# Design review: a minibinder for Mesonia arsenate reductase

The target was arsenate reductase from Mesonia.

Target sequence: MSILAKNERQLTVFYDSKSELGKKIRVRAEASDLKVLPIDLLQTNLTGTEWAEVAEMLGVTVDKLIDQDHPIFKELYGKDHVDLDENDSIKVLEKNPETLVFPIGVRGQRAVQVKQLSDLNPLFDADTGEIPQP

Starting binder: GEEDRREFRRMLRRGRREFLRELRRRPELGRRVYRAAMRRLIREAGRFLNARFGDLEPAEYRERARPYLRALDAVNVANFYAMKAVERRLRAAQ

In silico complex, binder last:
């Protein structure tokens, strides 16, 4: 069980409510049969351990969640790639949620980065293993 | 309630003591020790919170869990800086 999502019937989506993809992801999630926890990163701060858990579930380090090509990032850190440690990466996301590179969906122990709306679709499957007969 | 918060803090203090002990034992593996400790604390916090708030609607769960998640994060930040201090000392010794 995760601090982000309690069980397989809950879908948590992390998104930026100003982005078109973020808006579409929330709508798609709420159209499902799952219990949805929509996290608008412009209104809700995540703790560093929440960011760490998201990254762990995705199989990436926290710095991989940051779009270093984002105009806000470039204004703060310059145009070149920056090697950020985990704490610095968390601080970037906490202060500048617009720099999140892709929205994120979490269900149970599964997580996906959502580069396009259809990337959310695997989280609507009942189970990744077996399909029970009704 | 207040008893749940005290129990949670005791859990966090135990985890921190174990982390600091292992960090002292294996300073050259500090980042791995830190990540393992962080994963353990997150798992323990998840079990604790779900046992007490698992039946709540998702938004209410998050509101009830918030002070616990803040406490978890504070301990993890403290562990991170302890790891960085050890890492810095090892580099200075070279």
């Amino acid at each position: 069980m995760s601090i982000l999502a309690k069980n397989e019937r809950q879908l948590t989506v992390f998104y930026d409510s100003k982005s078109e993809l973020g808006k579409k992801i929330r709508v798609r999630a709420e159209a499902s049969d799952l219990k949805v926890l929509p996290i608008d990163l412009l209104q809700t701060n995540l703790t560093g351990t929440e960011w760490a858990e998201v990254a762990e579930m995705l199989g990436v380090t926290v710095d991989k969640l940051i779009d270093q090509d984002h105009p806000i990032f470039k204004e703060l850190y310059g145009k070149d790639h920056v090697d950020l440690d985990e704490n610095d990466s968390i601080k970037v996301l906490e202060k500048n949620p617009e720099t999140l590179v892709f929205p994120i969906g979490v269900r149970g122990q599964r997580a996906v980065q959502v580069k396009q709306l259809s990337d959310l679709n695997p989280l609507f499957d009942a189970d990744t293993g077996e399909i029970p007969q009704p | 309630g207040e008893e749940d918060r005290r129990e949670f803090r005791r859990m966090l203090r135990r985890g921190r003591r174990e982390f600091l002990r292992e960090l002292r034992r294996r300073p050259e593996l500090g980042r791995r020790v830190y990540r393992a400790a962080m994963r353990r604390l997150i798992r323990e916090a998840g079990r604790f919170l779900n046992a007490r708030f698992g039946d709540l609607e998702p938004a209410e769960y998050r509101e009830r869990a918030r002070p616990y998640l803040r406490a978890l994060d504070a301990v993890n930040v403290a562990n991170f800086y302890a790891m960085k201090a050890v890492e810095r000392r090892l580099r200075a010794a070279q």

All structures and outcomes here were computed, and none was confirmed by experiment.

## Leu69 to Asn

With binder Leu69 changed to Asn, predicted binding was far weaker than for the starting design, which remained the baseline. Leu69, on helix 3, had rested against target Ile3, and the candidate could not be placed reliably on the target. A polar amide was probably a poor replacement at this hydrophobic contact.

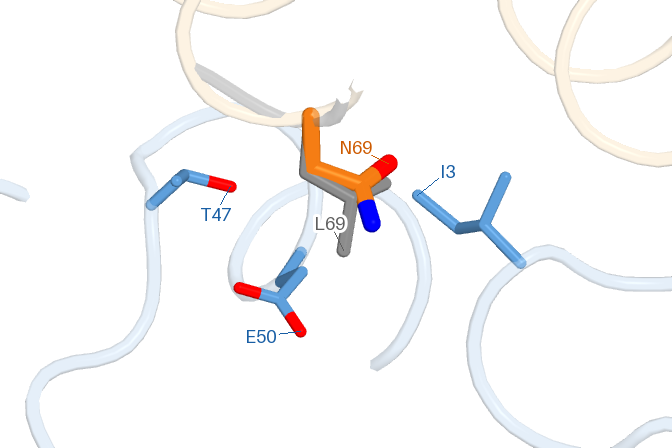
Leu69 to Asn, laid onto the earlier pose, with the old side chain gray, the new one orange, and target Ile3, Thr47 and Glu50 blue. Only one of the repeated predictions is pictured each time, with dashes for its possible hydrogen bonds; only those that persist from model to model count as bonds in the text.

## Leu56 to Asn and Leu72 to Phe

The candidate combining Leu56 to Asn and Leu72 to Phe had far lower predicted affinity than the baseline and was dropped. Binder Leu56, in a loop, had made no consistent target contact, while Leu72 lay against target Thr49. No dependable binding mode emerged. The ring may have crowded Thr49, though the loop substitution could also have contributed.

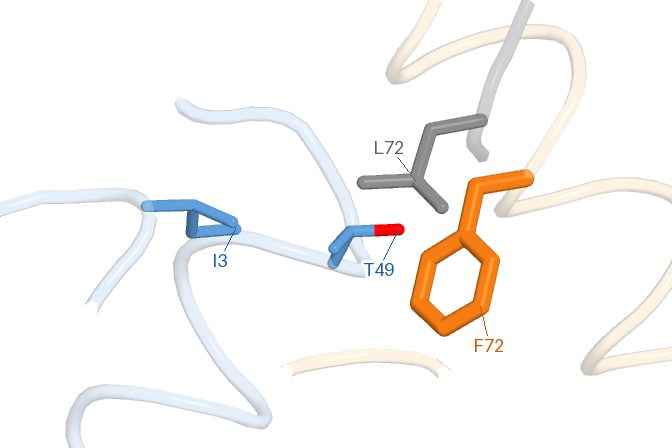
Leu72 to Phe, with target Ile3 and Thr49.

## Asp73 to Glu

After Asp73 to Glu, modelled affinity fell sharply, and the baseline stood. Binder Asp73 had sat against target Thr47 and hydrogen-bonded to the backbone of Gly48 and Thr49, despite the like charge of target Glu94 nearby. The candidate had no convincing placement. Since Glu preserves the charge, its extra methylene probably spoiled the hydrogen-bond geometry.

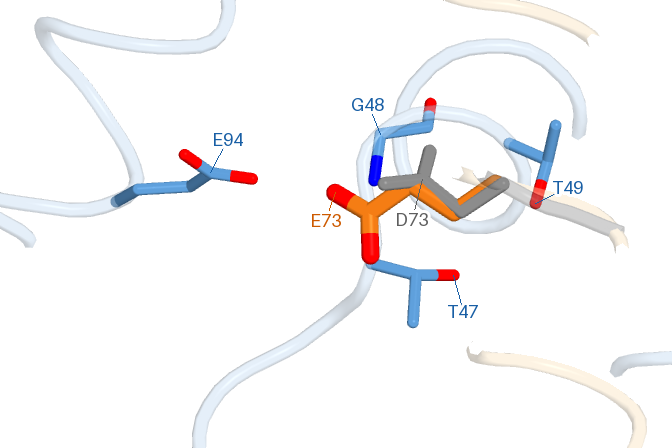
Asp73 to Glu, laid onto the earlier pose, with target Thr47, Gly48, Thr49 and Glu94.

## Gly54 to Ala and Glu57 to Ser

Together, Gly54 to Ala and Glu57 to Ser weakened the predicted interaction and were not kept. In the binder loop, Gly54 had grazed target Lys6, and Ala54 only grazed Lys6 and Asn7. Ser57 traded a salt bridge to target Lys35 for faint contact with Lys6. The lost charge pair was a plausible cause, but neither substitution was tested alone.

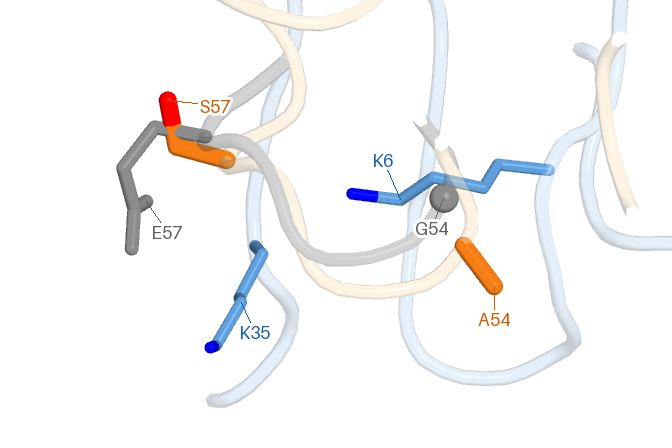
Gly54 to Ala and Glu57 to Ser, with target Lys6 and Lys35.

## Tyr61 to Gln

With Tyr61 to Gln in place, predicted binding was stronger, and this candidate became the baseline. On helix 3, Tyr61 had leaned on target Lys6, whereas Gln61 only brushed target Ala5 and Gln10. These contacts did not explain the gain, though a smaller side chain may have been easier to accommodate.

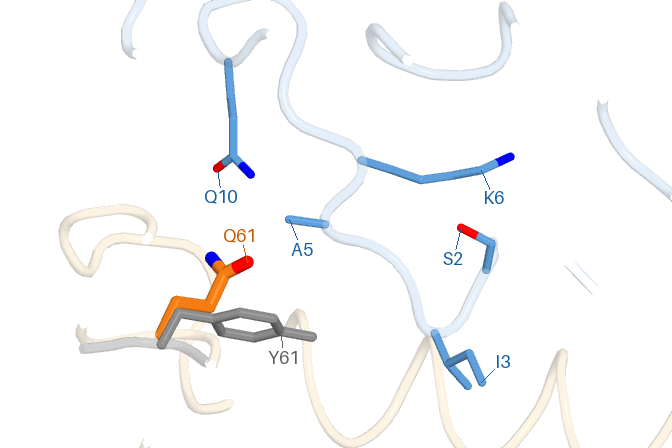
Tyr61 to Gln, with target Ala5, Lys6 and Gln10 among the residues drawn.

## Arg47 to Trp

The Arg47 to Trp candidate had lower computed affinity than the baseline and was set aside. Arg47, on helix 2, had lain against target Met1. Trp47 found no lasting partner, and the binder adopted another pose. A rigid ring may have suited the target's chain end less well than a flexible side chain.

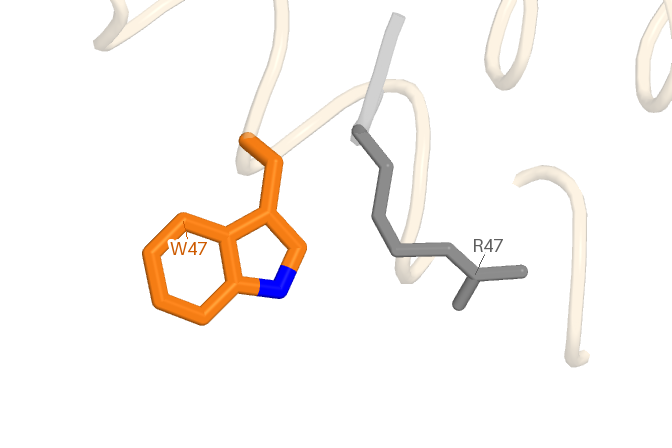
Arg47 to Trp, with the old binder laid onto the new pose and no target residue close enough to draw.

## Leu69 to Phe and Asn76 to Lys

Predicted affinity after Leu69 to Phe and Asn76 to Lys was greatly reduced, so neither was retained. Binder Leu69 had contacted target Ile3, and Asn76 had hydrogen-bonded to target Thr49. The candidate yielded no trustworthy complex. Aromatic bulk, loss of the hydrogen bond, or both could have unseated helix 3.

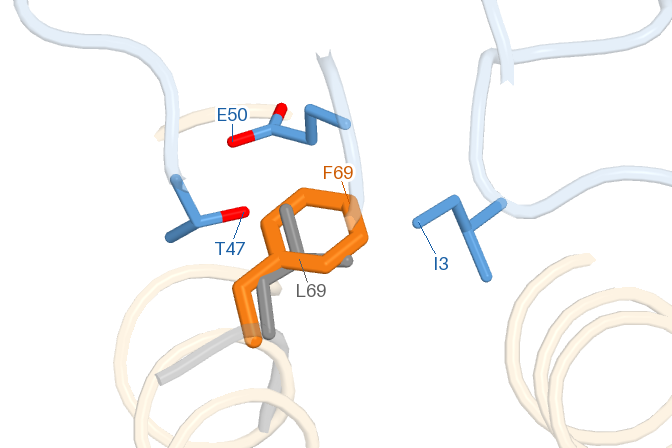
Leu69 to Phe, laid onto the earlier pose, with target Ile3, Thr47 and Glu50.

## Gln61 to Arg and Arg62 to Tyr

Pairing Gln61 to Arg with Arg62 to Tyr severely weakened the modelled interaction, and the baseline held. Binder Gln61 had only skimmed the target, but Arg62 had contacted target Leu37, hydrogen-bonded to the Asn45 backbone and formed a salt bridge with Glu50. With no reliable pose and two simultaneous substitutions, the cause remained unclear.

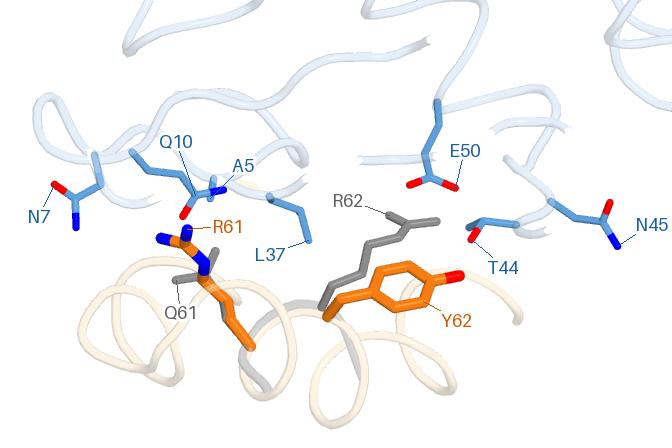
Gln61 to Arg and Arg62 to Tyr, laid onto the earlier pose, with target residues including Gln10, Leu37, Asn45 and Glu50.

## Phe80 to Tyr

With Phe80 to Tyr, binding was predicted to be stronger, and Tyr80 joined Gln61 in the baseline. Both rings rested on target Asn87, and no new hydrogen bond from the hydroxyl explained the gain. Elsewhere on helix 3, Gln61 gained contact with target Met1 and a hydrogen bond to its backbone, while Leu69 exchanged target Ile3 for Ser2.

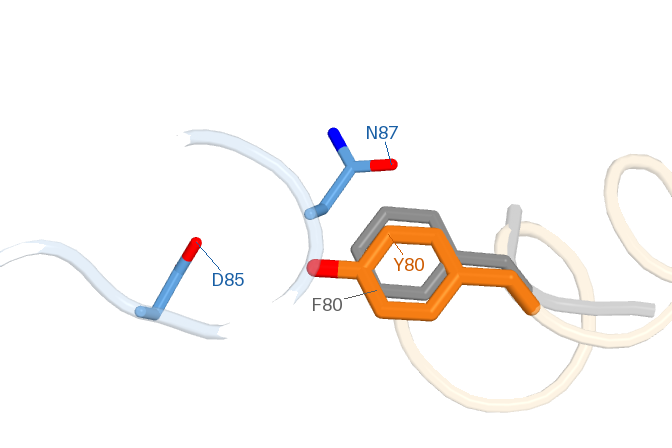
Phe80 to Tyr, with target Asp85 and Asn87.

## Ala59 to Tyr

The Ala59 to Tyr candidate had about the same predicted affinity as the baseline and was not adopted. Either side chain, early in helix 3, only grazed target Leu37, although binder Pro58 gained contact with target Val36. The position seemed too peripheral for the ring to matter.

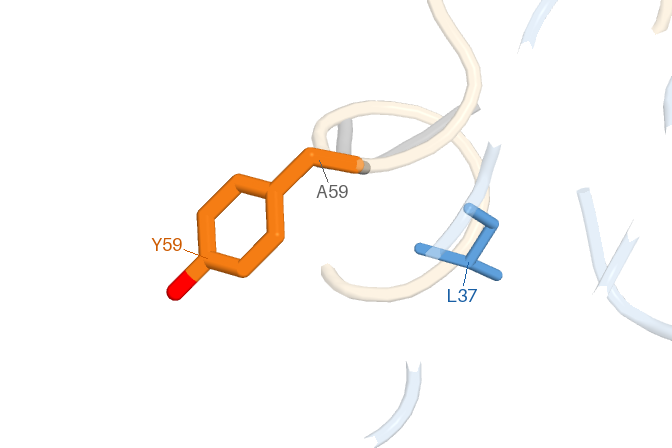
Ala59 to Tyr, with target Leu37.

## Gly46 to Leu and Pro58 to Ser

After Gly46 to Leu and Pro58 to Ser, computed affinity dropped steeply, and both were discarded. Gly46, on helix 2, had brushed target Leu4 and Ala5. Binder Pro58 had nestled against target Gln10 and Leu37 and shared a backbone hydrogen bond with Met1. The candidate's placement was uncertain. Leu may have lacked room, or Ser may have sacrificed proline's packing and rigidity.

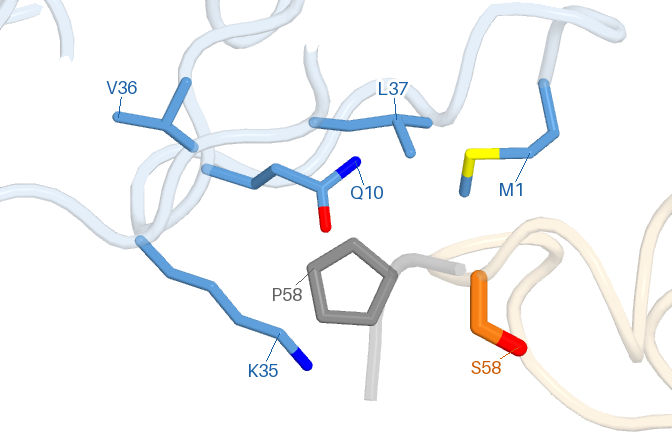
Pro58 to Ser, with target Met1, Gln10, Lys35, Val36 and Leu37.

## Arg35 to Phe

Arg35 to Phe left the predicted interaction about as strong as before, and the baseline kept Arg. On helix 2, salt bridges to target Glu56 and Glu86 gave way to ring packing against Glu86. Binder Gln61 also switched from target Met1 to Lys6, and Leu69 from target Ser2 to Ile3. The bridges may have contributed little, or the new contacts may have compensated.

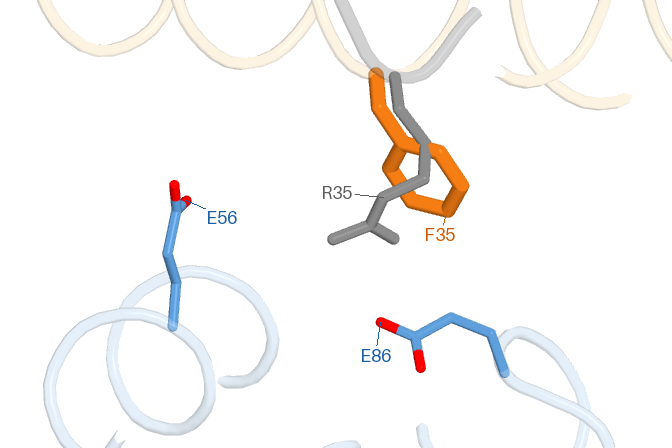
Arg35 to Phe, with target Glu56 and Glu86.

## Arg70 to Gln and Asp73 to Ala

With Arg70 to Gln and Asp73 to Ala, modelled binding was far weaker, and the candidate was rejected. Binder Arg70 had scarcely reached target Thr47, whereas Asp73 had hydrogen-bonded to the target backbone at Gly48 and Thr49 and to the Thr49 side chain. The pose changed, and neither replacement held a contact. Losing Asp73 was the likelier cause, given its earlier sensitivity.

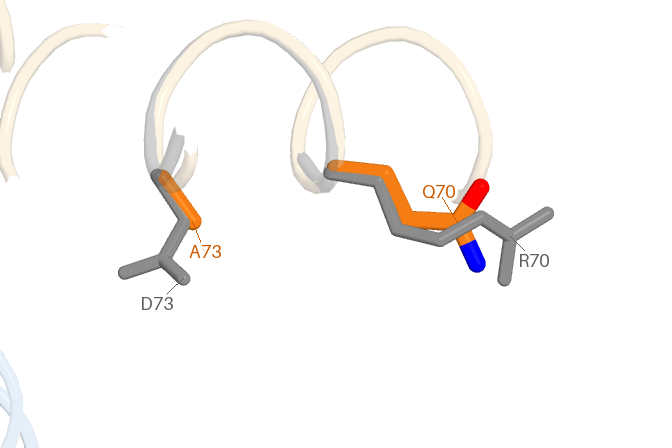
Arg70 to Gln and Asp73 to Ala, with the old binder laid onto the new pose and no target residue near enough to draw.

## Asp55 to Gln

The Asp55 to Gln candidate had lower predicted affinity than the baseline and went no further. Asp55, in the binder loop, had lightly touched target Arg9, while Gln55 had no regular partner. Binder Gln61 lost target Met1, Leu69 left target Ser2, and both Leu69 and Leu72 gained target Ile3. Charge attraction to Arg9 may have mattered despite the faint contact.

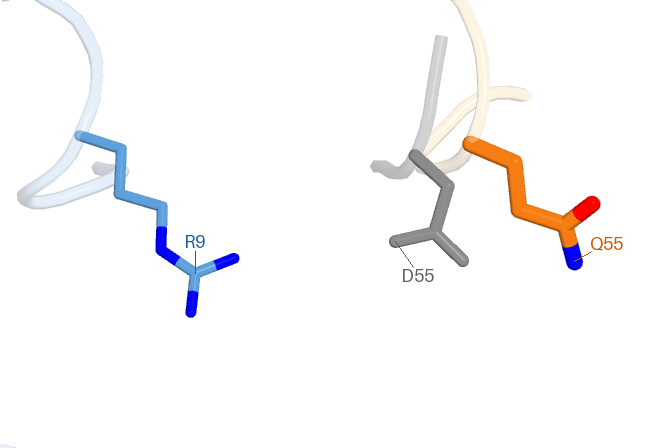
Asp55 to Gln, with target Arg9.

## Arg62 to Tyr and Leu69 to Ile

Predicted affinity improved after Arg62 to Tyr and Leu69 to Ile, and both entered the baseline. Tyr62 preserved packing against target Leu37 and Ile39 and replaced the Glu50 salt bridge with a hydrogen bond. Position 69 moved from target Ser2 and Leu4 to Ile3 and Glu50. Binder Arg39 gained packing with target Glu56, Ile42 reached target Ser2, and Gln61 exchanged target Met1 for a hydrogen bond to Lys6.

Neither substitution could be credited alone. Still, Tyr62 was accommodated here, suggesting that its earlier poor showing arose from Arg61 or from the different sequence background.

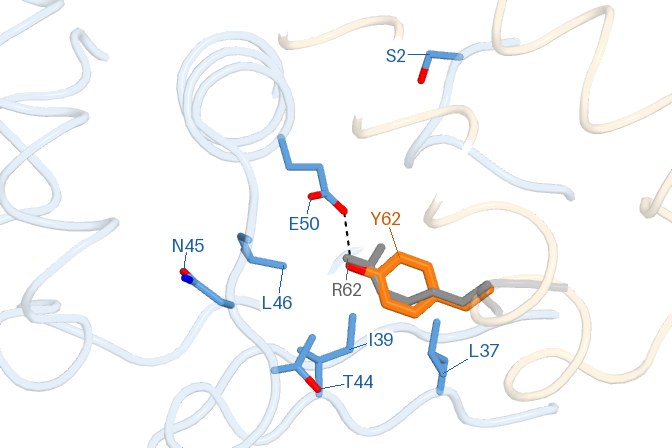
Arg62 to Tyr, with target residues including Leu37, Ile39 and Glu50.

## Tyr62 to Leu and Asp73 to Ser

Combining Tyr62 to Leu with Asp73 to Ser greatly weakened the predicted interaction, leaving the baseline unchanged. The binder took a different pose in which neither new residue engaged the target consistently. Leu could not replace the hydrogen bond to target Glu50, and Ser probably could not reproduce those to target Gly48 and Thr49. Their separate effects were unresolved.

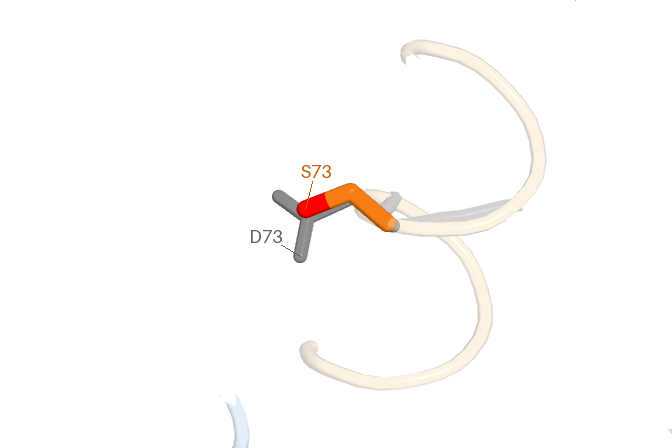
Asp73 to Ser, with the old binder laid onto the new pose and no target residue close enough to draw.

## Tyr61 to Gln, Arg62 to Tyr, Leu69 to Ile and Phe80 to Tyr

The best design carried these four helix 3 substitutions. It had a confidently modelled interface and far stronger predicted binding than the start.

Final binder: GEEDRREFRRMLRRGRREFLRELRRRPELGRRVYRAAMRRLIREAGRFLNARFGDLEPAEQYERARPYIRALDAVNVANYYAMKAVERRLRAAQ

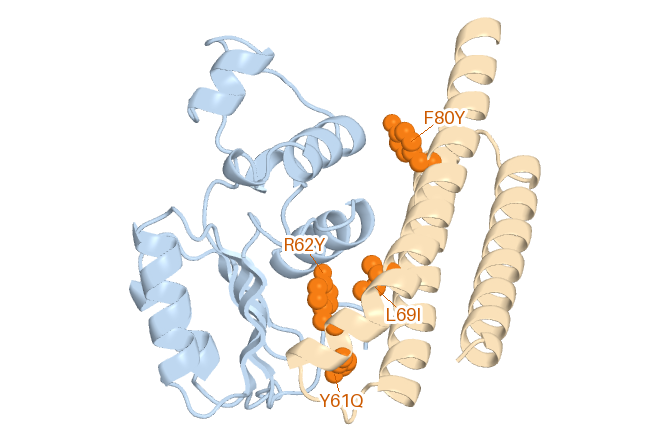
The whole final complex, with the target pale blue, the binder pale orange and side chains differing from the start as orange spheres.

The predictions favored an interface centered on helix 3, with Asp73 hydrogen-bonded to the target backbone at Gly48 and Thr49. Every candidate that replaced it fared far worse, even with Glu. Nearby, they favored aliphatic Ile or Leu at 69 beside target Ile3, with Leu72 and Asn76 retained against target Thr49. They also preferred Gln at 61, Tyr at 80 against target Asn87 and, alongside Ile69, Tyr at 62 spanning target Leu37, Ile39 and Glu50.

The favored design kept Ile42 against target Thr49 and Glu53, Pro58 against target Leu37, Tyr81 bonded to target Lys91, and the acidic loop residues Asp55 and Glu57. Binder positions 35 and 59 each tolerated an aromatic ring without benefit. The predictions argued against Asn at 69, Trp at 47 and removal of the loop's negative charges. Added bulk at 46, 69 or 72 and positive charge at 61 or 76 also looked risky, although that evidence came only from paired substitutions.